Researcher: The starting design is a 77-residue helical minibinder against a bacterial Glu/Leu/Phe/Val dehydrogenase.

Target: MFVLLTEEQKMVLDIFEEMKNQGHEQVIFNYDKATGLKSIVAIHDTTLGPALGGCRMWDYESTDEALQDVLRLSKGMTYKCGVSGVTYGGGKAVIMGDPKSEKSDELFQAFGSFIETLKGRFYTGTDVGTVGMDFVSAAKQTSYLVGLRQTLLSPSP

Starting binder: MNLDNFSEEDQSKIRKAIYLMKHYKKHGELSEEQFDLLEEVREYMQTNPEIFSSNEELYELIEDFMFFVIIVGLKSQ

The predicted pose of the binder on its target:
């Protein structure tokens, strides 16, 4: 009797096979030694314009978990932008870490520096685990951010 | 969607997210009060990840809401 594998039970994450099968253009890993920042950006598509997607901060159990998330989410952004008529492609950033205990100004400045190195191929905003104050820190190092207008200022009563 | 397993505050925030997305889809804009509500709901969702992971249908709703927040942010520049 042979073992029958479902699509969800594929044994090994082969990043190039995943990129080929899902259609991703780039996956960029960044490690900042000074802060310990572990971040991944996936750029799925740039046909209509720069890649656009949020930055999720999550206490991932493994790099493979973070990678599966960033691949799935960046591809989803391509379709959401296309359906909405937005002239952006799909992208996503993830930060590996517990958002309740591992945030700092330095961490998000390092993230901003990473985004700046992408030279406008990717624009990012907040997502699950990140908030606008985190991106005030990132904005010290990059302008490739969305939704950082003074929305962090308390709503006027 | 069945929200009975969620706290009253979670249920309230989920309904507000749905309301804001439907209103924007219909009218193409939000009032200042609706922007204030958007920020309240966004911050709640972003800082309470247990809601995010507790239900597959809610997971998709929250991801749709996060996309919506991005779109609103782009158009309000």
């Amino acid at each position: 009797m042979f073992v029958l594998l479902t699509e969800e039970q594929k044994m090994v994450l082969d990043i190039f096979e995943e990129m080929k099968n899902q259609g991703h253009e780039q996956v960029i890993f960044n490690y900042d030694k000074a802060t310990g920042l572990k971040s991944i950006v996936a750029i799925h598509d740039t046909t209509l314009g720069p890649a656009l997607g949020g930055c999720r901060m999550w206490d991932y159990e493994s790099t493979d978990e973070a990678l599966q998330d960033v691949l799935r989410l960046s591809k989803g952004m391509t379709y959401k932008c296309g359906v909405s008529g937005v002239t952006y492609g799909g992208g996503k950033a993830v930060i590996m870490g517990d958002p309740k205990s591992e945030k700092s100004d330095e961490l998000f400045q390092a993230f901003g520096s990473f985004i700046e190195t992408l030279k406008g191929r990717f624009y990012t905003g907040t997502d699950v685990g990140t908030v606008g104050m985190d991106f005030v820190s990132a904005a010290k190092q990059t302008s490739y951010l969305v939704g950082l207008r003074q929305t962090l200022l308390s709503p006027s009563p | 969607m069945n929200l009975d397993n969620f706290s009253e505050e979670d249920q309230s925030k989920i309904r507000k997210a749905i309301y804001l997305m439907k209103h924007y889809k219909k009218h193409g804009e939000l009032s200042e009060e609706q922007f204030d509500l958007l920020e309240e709901v966004r911050e709640y969702m972003q800082t309470n990840p247990e809601i995010f992971s507790s239900n597959e249908e809610l997971y998709e709703l929250i991801e749709d809401f996060m996309f919506f927040v991005i779109i609103v942010g782009l158009k309000s520049q």

How does it sit?

Modeller: All structures and binding outcomes here are computed, not measured. The binder's fourth helix lays Phe67, Ile70, Ile71 and Leu74 across a largely hydrophobic target surface that includes Leu52, Met77, Val86 and Tyr88. Its Glu63 pairs with target Arg56 and Arg72, and its Asp64 with target Lys80. The second helix meets the target around Thr126, and the third covers target Trp58.

Researcher: Binder Arg42, in the second helix, hydrogen-bonds to target Thr126. Is Arg42Glu predicted to bind more strongly than the start, or more weakly?

Modeller: More strongly, so it becomes the parent, the design that new mutations build on. Glu42 keeps the hydrogen bond, and binder Glu39 gains a salt bridge to target Arg149. Swapping positive for negative charge probably suits that arginine's surroundings.

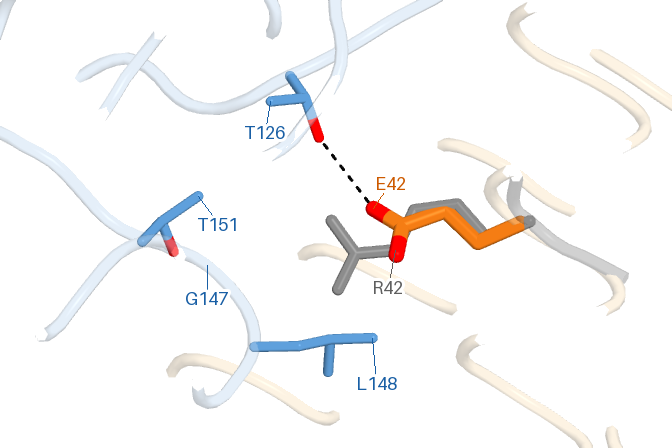
Arg42Glu near target Thr126 and Leu148, with the old side chain gray, the new one orange and target residues blue. These views use one predicted model apiece and draw its polar contacts as dashes; the text goes by what most predictions agree on, which may be fewer bonds.

Researcher: Binder Glu39 also touches target Leu148, and third-helix Phe52 rests on target Val128. Do Glu39Phe and Phe52Tyr make the modelled association less stable?

Modeller: Yes, far less stable, and the parent stays. Tyr52 still touches Val128, while Phe39 lies against Arg149 without a salt bridge. Losing that charge pair is a plausible cause, though neither mutation is isolated.

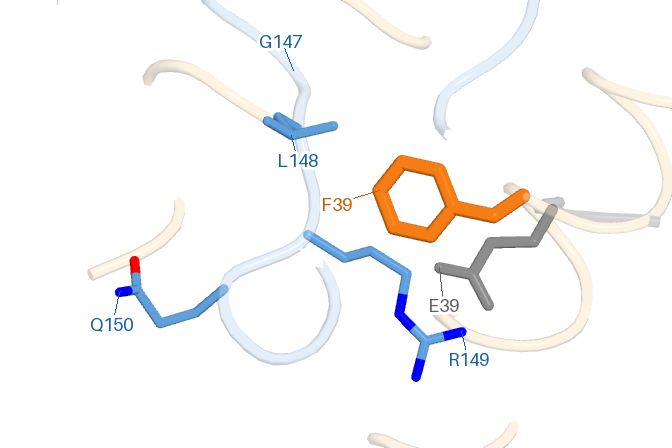
Glu39Phe beside target Leu148 and Arg149.

Researcher: In the fourth helix, Met66 touches target Asp127, and Gly73 grazes target Gly147 and Leu148. If we make Met66Tyr and Gly73Arg, do we lose predicted affinity?

Modeller: No, we gain it, and both carry forward. Tyr66 spreads across target Thr126, Asp127 and Val128, while Arg73 hydrogen-bonds to Thr126 and rests against Gly147. Both larger side chains may fill underused space.

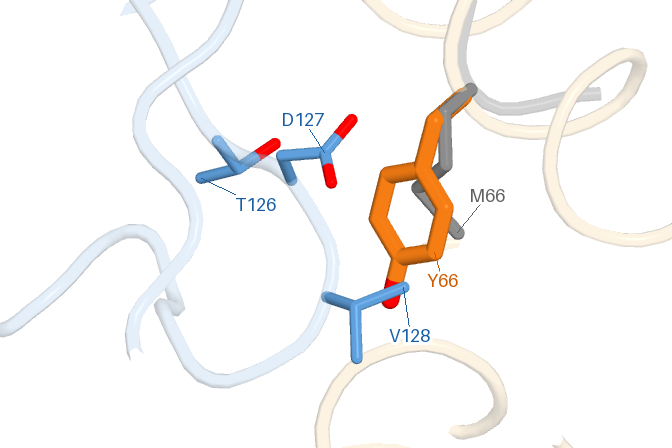
Met66Tyr with target Thr126, Asp127 and Val128.

Researcher: Second-helix Asp36 forms a salt bridge with target Arg149. True or false: Asp36Glu would cost some predicted binding.

Modeller: True, a great deal, so Asp36 stays. Glu36 finds no lasting contact, and binder Phe35 also leaves Arg149. With the charge unchanged, the extra methylene presumably misplaces the carboxylate.

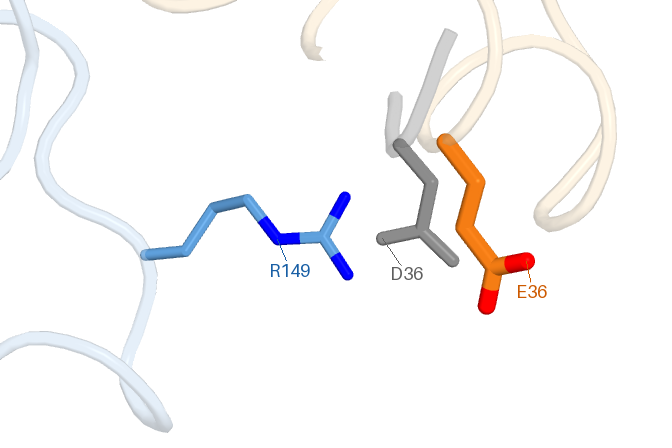
Asp36Glu and target Arg149.

Researcher: Fourth-helix Tyr59 lies against and hydrogen-bonds to target Arg72, and Tyr66 covers target Thr126 through Val128. Is computed binding enhanced by Tyr59Lys with Tyr66Phe?

Modeller: No, it is diminished, and the parent stands. Lys59 puts positive charge near Arg72, and Phe66, lacking the hydroxyl, no longer reaches Thr126. Either could be responsible.

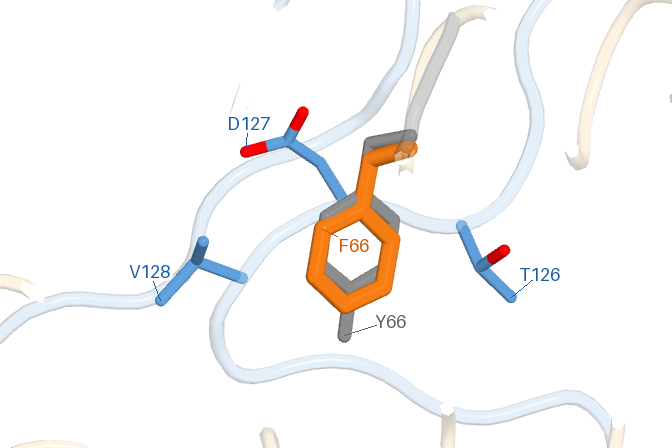
Tyr66Phe beside target Thr126, Asp127 and Val128.

Researcher: Second-helix Met45 has no lasting target contact, while Tyr59 holds target Arg72. Is Met45Ile with Tyr59Lys a stronger predicted binder than the parent, or a weaker one?

Modeller: A stronger one, and it becomes the parent. Branched Ile45 meets target Val128, and binder Asp64 regains its bridge to target Lys80. Lys59 still faces the like-charged Arg72, so the new packing may be what helps.

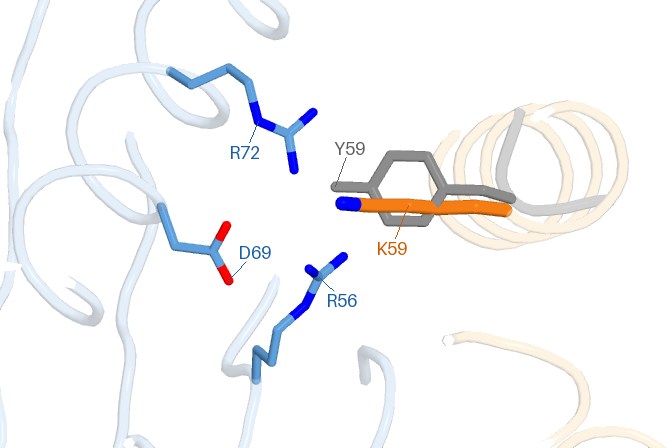
Tyr59Lys near target Arg56, Asp69 and Arg72.

Researcher: Third-helix Ser53 touches target Trp58, and Glu63 bridges target Arg56 and Arg72. Do Ser53Leu and Glu63Asp destabilize the modelled association?

Modeller: No, stability is about the same, and neither is adopted. Asp63 keeps both bridges and Leu53 adds target Val128, but binder Asp36 and Glu39 lose their bridges to target Arg149. Gains and losses may cancel.

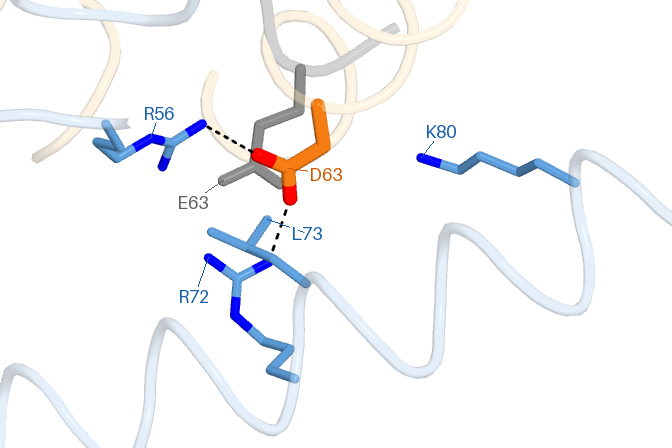
Glu63Asp among target Arg56, Arg72, Leu73 and Lys80.

Researcher: Binder Tyr66 spans target Thr126 through Val128. If we make Tyr66Asn, does expected affinity fall?

Modeller: Yes, sharply, so tyrosine stays. Asn66 hydrogen-bonds to target Asp127, but a small polar group apparently cannot replace the ring's broad packing.

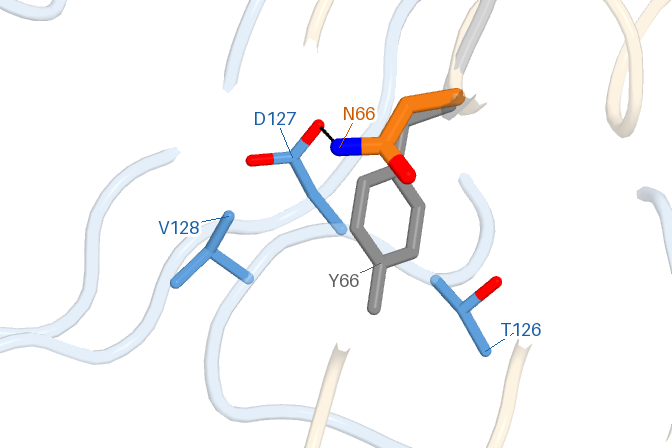
Tyr66Asn with target Thr126, Asp127 and Val128.

Researcher: Second-helix Glu32 and Glu39 both pair with target Arg149. True or false: Glu32Val with Glu39Leu would sacrifice some predicted binding.

Modeller: True, and both are dropped. Neither hydrophobic replacement holds a target contact, and binder Asp36 loses its bridge too. The acids seem to hold Arg149 as a group.

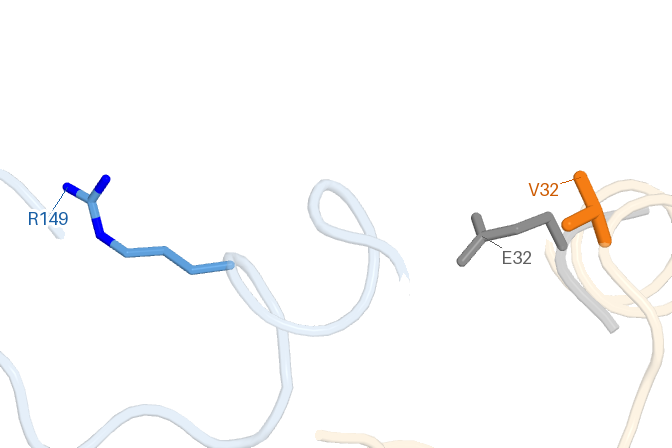
Glu32Val and target Arg149.

Researcher: First-helix Ser12 has no lasting target contact, unlike Glu32 with its bridge to target Arg149. Do Ser12Glu and Glu32Asp enhance modelled binding?

Modeller: No, it is essentially unaltered, and the parent remains. Glu12 finds no partner, and Asp32 trades the bridge for a backbone hydrogen bond with Arg149. That particular bridge looks replaceable.

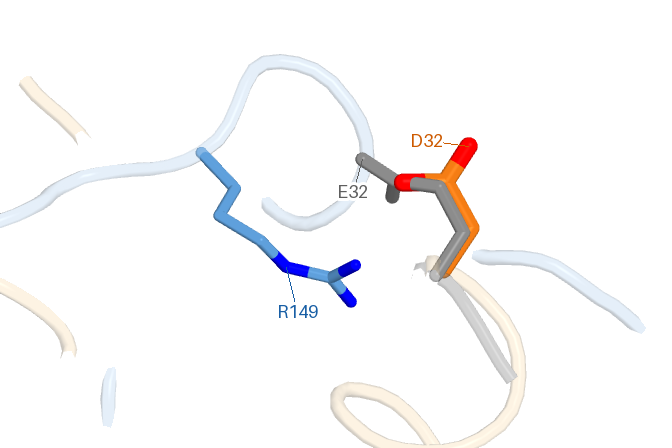
Glu32Asp beside target Arg149.

Researcher: Second-helix Phe35 leans on target Arg149, and fourth-helix Leu74 on target Tyr88 and Val146. Do Phe35Tyr and Leu74Glu give a stronger or weaker predicted binder?

Modeller: A weaker one, which is set aside. The binder shifts, Tyr35 disengages, and Glu74 gives up Tyr88 while hydrogen-bonding to the target's Gly147 backbone. Charge probably suits this hydrophobic patch poorly, though Tyr35 may contribute.

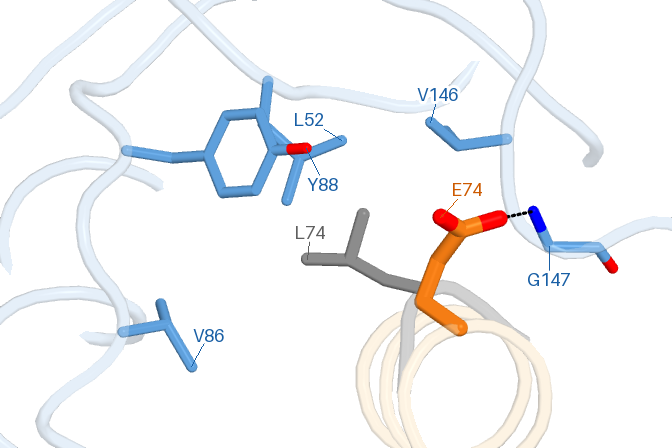
Leu74Glu near target Tyr88, Val146 and Gly147.

Researcher: Binder Ile70 sits on target Leu52, Gly53 and Val146, and Arg73 hydrogen-bonds to target Thr126. Do Ile70Thr and Arg73Ile make the computed complex less stable?

Modeller: Yes, much less, so neither is kept. The smaller, polar Thr70 retains only Leu52, and Ile73 touches target Val146 and Gly147 but cannot make the hydrogen bond. Both losses could matter.

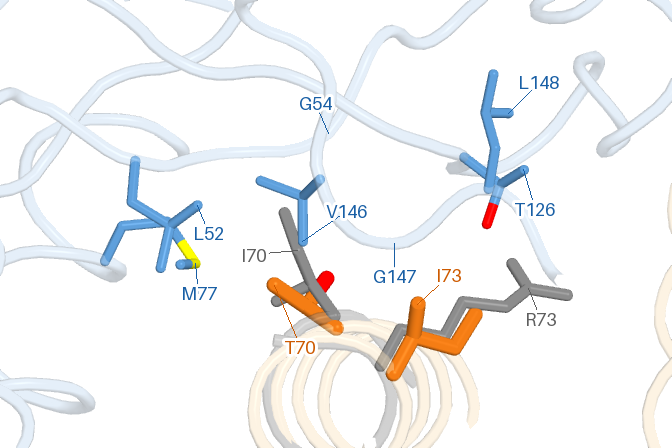
Ile70Thr and Arg73Ile with target Leu52, Thr126, Val146 and Gly147.

Researcher: Second-helix Gln46 hydrogen-bonds to target Lys103 and touches Gly129 and Val131, while binder Lys59 lies near target Arg72. With Gln46Ala and Lys59Arg, do we lose predicted affinity?

Modeller: No, it is about equal, and the parent stays. Ala46 keeps only Gly129, and Arg59 preserves the like-charge pairing. This suggests the glutamine side chain is dispensable.

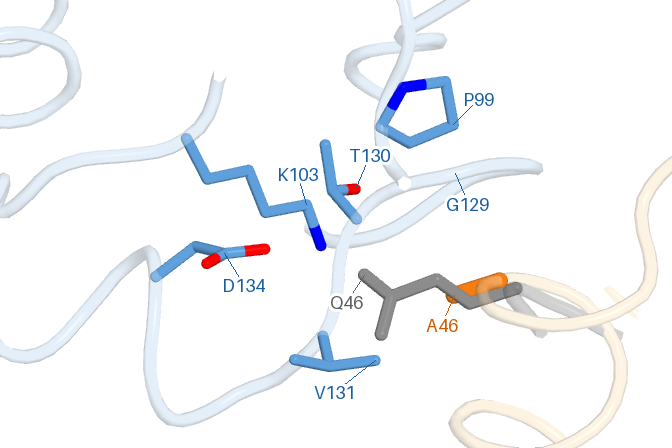
Gln46Ala near target Lys103, Gly129 and Val131.

Researcher: The parent has those Gln46 contacts, plus Tyr66 across target Thr126 through Val128. True or false: Gln46Ile with Tyr66Val would cost modelled binding.

Modeller: True, the loss is large, and both are discarded. Ile46 packs widely along that target stretch, but Val66 reaches only Asp127. The added packing apparently cannot compensate for the missing ring.

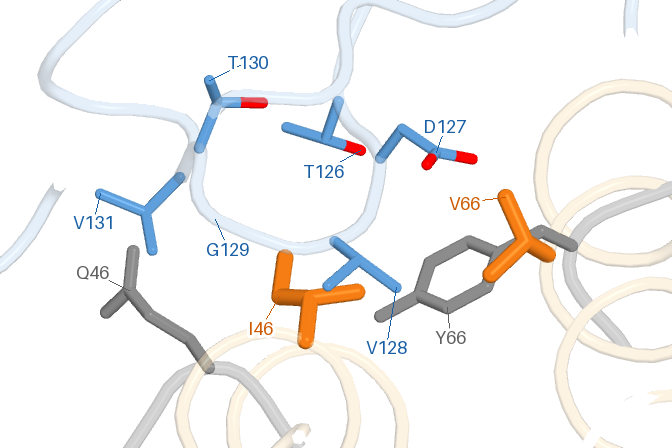
Gln46Ile and Tyr66Val along target Thr126 through Val131, with the old binder laid onto the new pose.

Researcher: Again starting with Gln46 on target Lys103 and Tyr66 around target Asp127, is predicted binding enhanced by Gln46Ala with Tyr66Asn?

Modeller: No, it is greatly diminished, and the parent holds. Asn66 contacts only Asp127, and binder Ile70 loses target Val146. Tyr66Asn is the likelier cause, since it also fares badly alone.

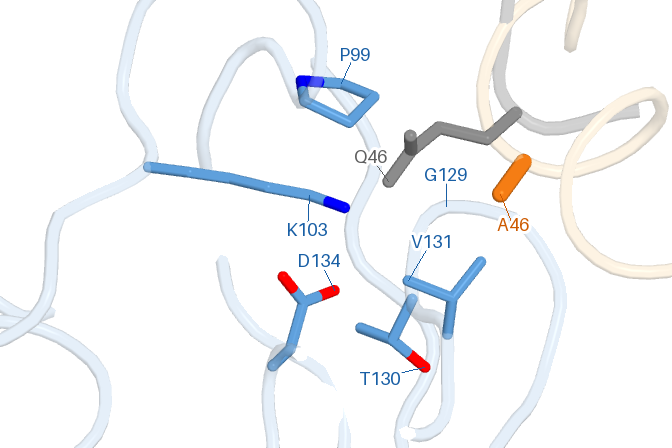
Gln46Ala with target Lys103, Gly129 and Val131.

Researcher: Binder Gln46 meets target Lys103, Gly129 and Val131, and Leu74 meets target Tyr88 and Val146. Is Gln46Tyr with Leu74Glu expected to bind more strongly or more weakly?

Modeller: More weakly, so neither carries forward. Tyr46 preserves glutamine's partners, whereas Glu74 again loses Tyr88. The repetition points toward a need for hydrophobicity at binder position 74, without isolating it.

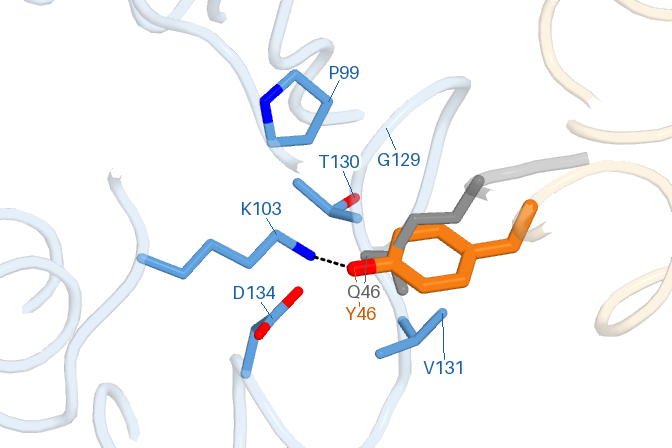
Gln46Tyr beside target Lys103, Gly129 and Val131.

Researcher: Third-helix Pro49 rests on target Trp58 and Lys100. Does Pro49Ile make the modelled association less stable?

Modeller: Yes, so proline stays. Ile49 keeps Trp58 and reaches target Val128, but binder Ile45 loses its contact there. The isoleucines may compete, or proline's rigidity may help position this segment.

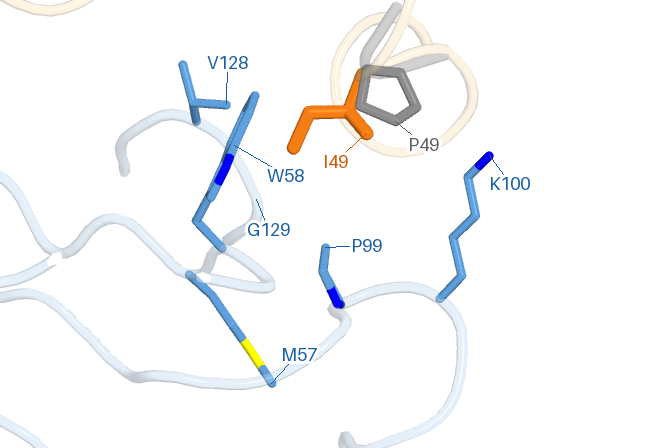
Pro49Ile near target Trp58, Lys100 and Val128.

Researcher: Binder Glu63 pairs with target Arg56 and Arg72, and Tyr66 covers target Thr126 through Val128. If we make Glu63Asp and Tyr66Ile, do we lose computed affinity?

Modeller: Yes, it falls steeply, and the parent remains. Asp63 loses Arg72, and Ile66 touches only Asp127. Since Asp63 is tolerated alongside Leu53, removing tyrosine probably dominates.

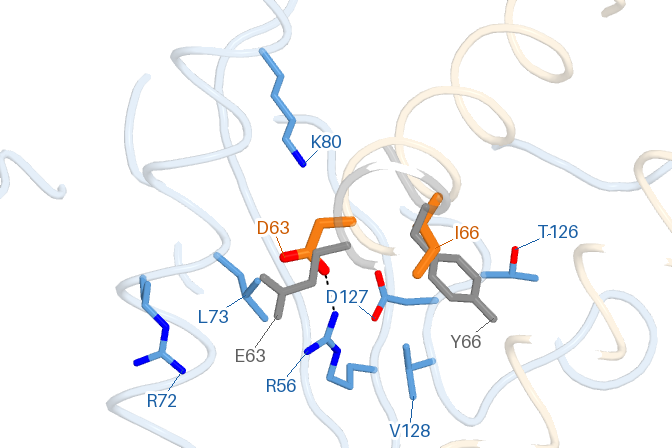
Glu63Asp and Tyr66Ile with target Arg56, Arg72 and Thr126 through Val128.

Researcher: Binder Glu32 bridges target Arg149, and Glu63 bridges target Arg56 and Arg72. True or false: Glu32Gln with Glu63Ala would cost predicted binding.

Modeller: True, and both acids stay. Gln32 disengages, Ala63 only brushes the target, and the binder shifts, breaking its Asp36 and Glu39 bridges as well. The charge pairs probably help fix its orientation.

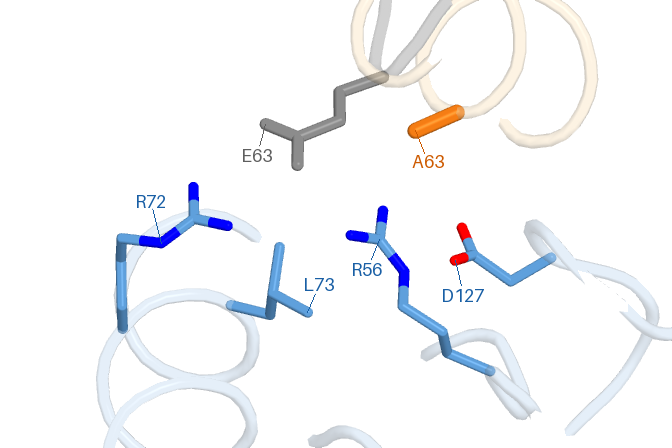
Glu63Ala among target Arg56, Arg72, Leu73 and Asp127.

Researcher: Which design is best overall?

Modeller: The one carrying Arg42Glu, Met45Ile, Tyr59Lys, Met66Tyr and Gly73Arg. It is predicted to bind far better than the start, with a confidently modelled interface.

Its sequence: MNLDNFSEEDQSKIRKAIYLMKHYKKHGELSEEQFDLLEEVEEYIQTNPEIFSSNEELKELIEDFYFFVIIVRLKSQ

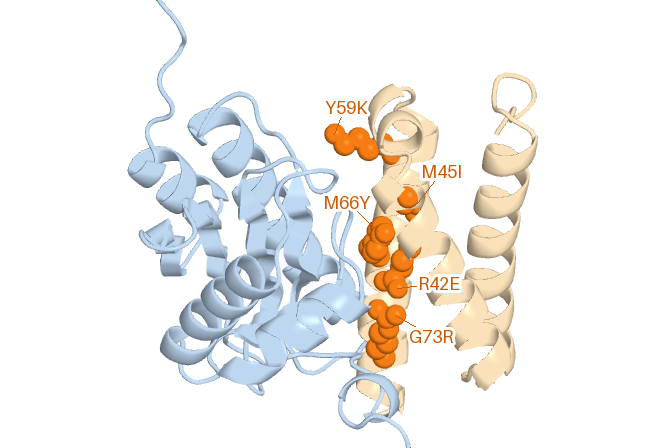
The whole final complex, with the target pale blue, the binder pale orange and side chains that differ from the start as orange spheres.

Researcher: What does this target want from a binder?

Modeller: The predictions favor tyrosine at binder position 66, spanning target Thr126 through Val128, and a hydrophobic fourth-helix face that includes Ile70 and Leu74. Binder Phe67 and Ile71 also belong to that face, but are never varied. Nearby, the favored design places Ile45 on target Val128 and Pro49 on target Trp58, with Glu42 and Arg73 hydrogen-bonding to target Thr126.

They also favor acids facing the target's arginines: binder Glu32, Asp36 and Glu39 around Arg149, with aspartate's length important at 36, and an acid at binder position 63 for Arg56 and Arg72. Position 46 appears tolerant, and Lys59 has no demonstrated benefit of its own. The predictions argue against shrinking Tyr66, lengthening Asp36 or swapping Pro49 for isoleucine and, from paired mutations, against neutralizing those acids or making the hydrophobic face polar.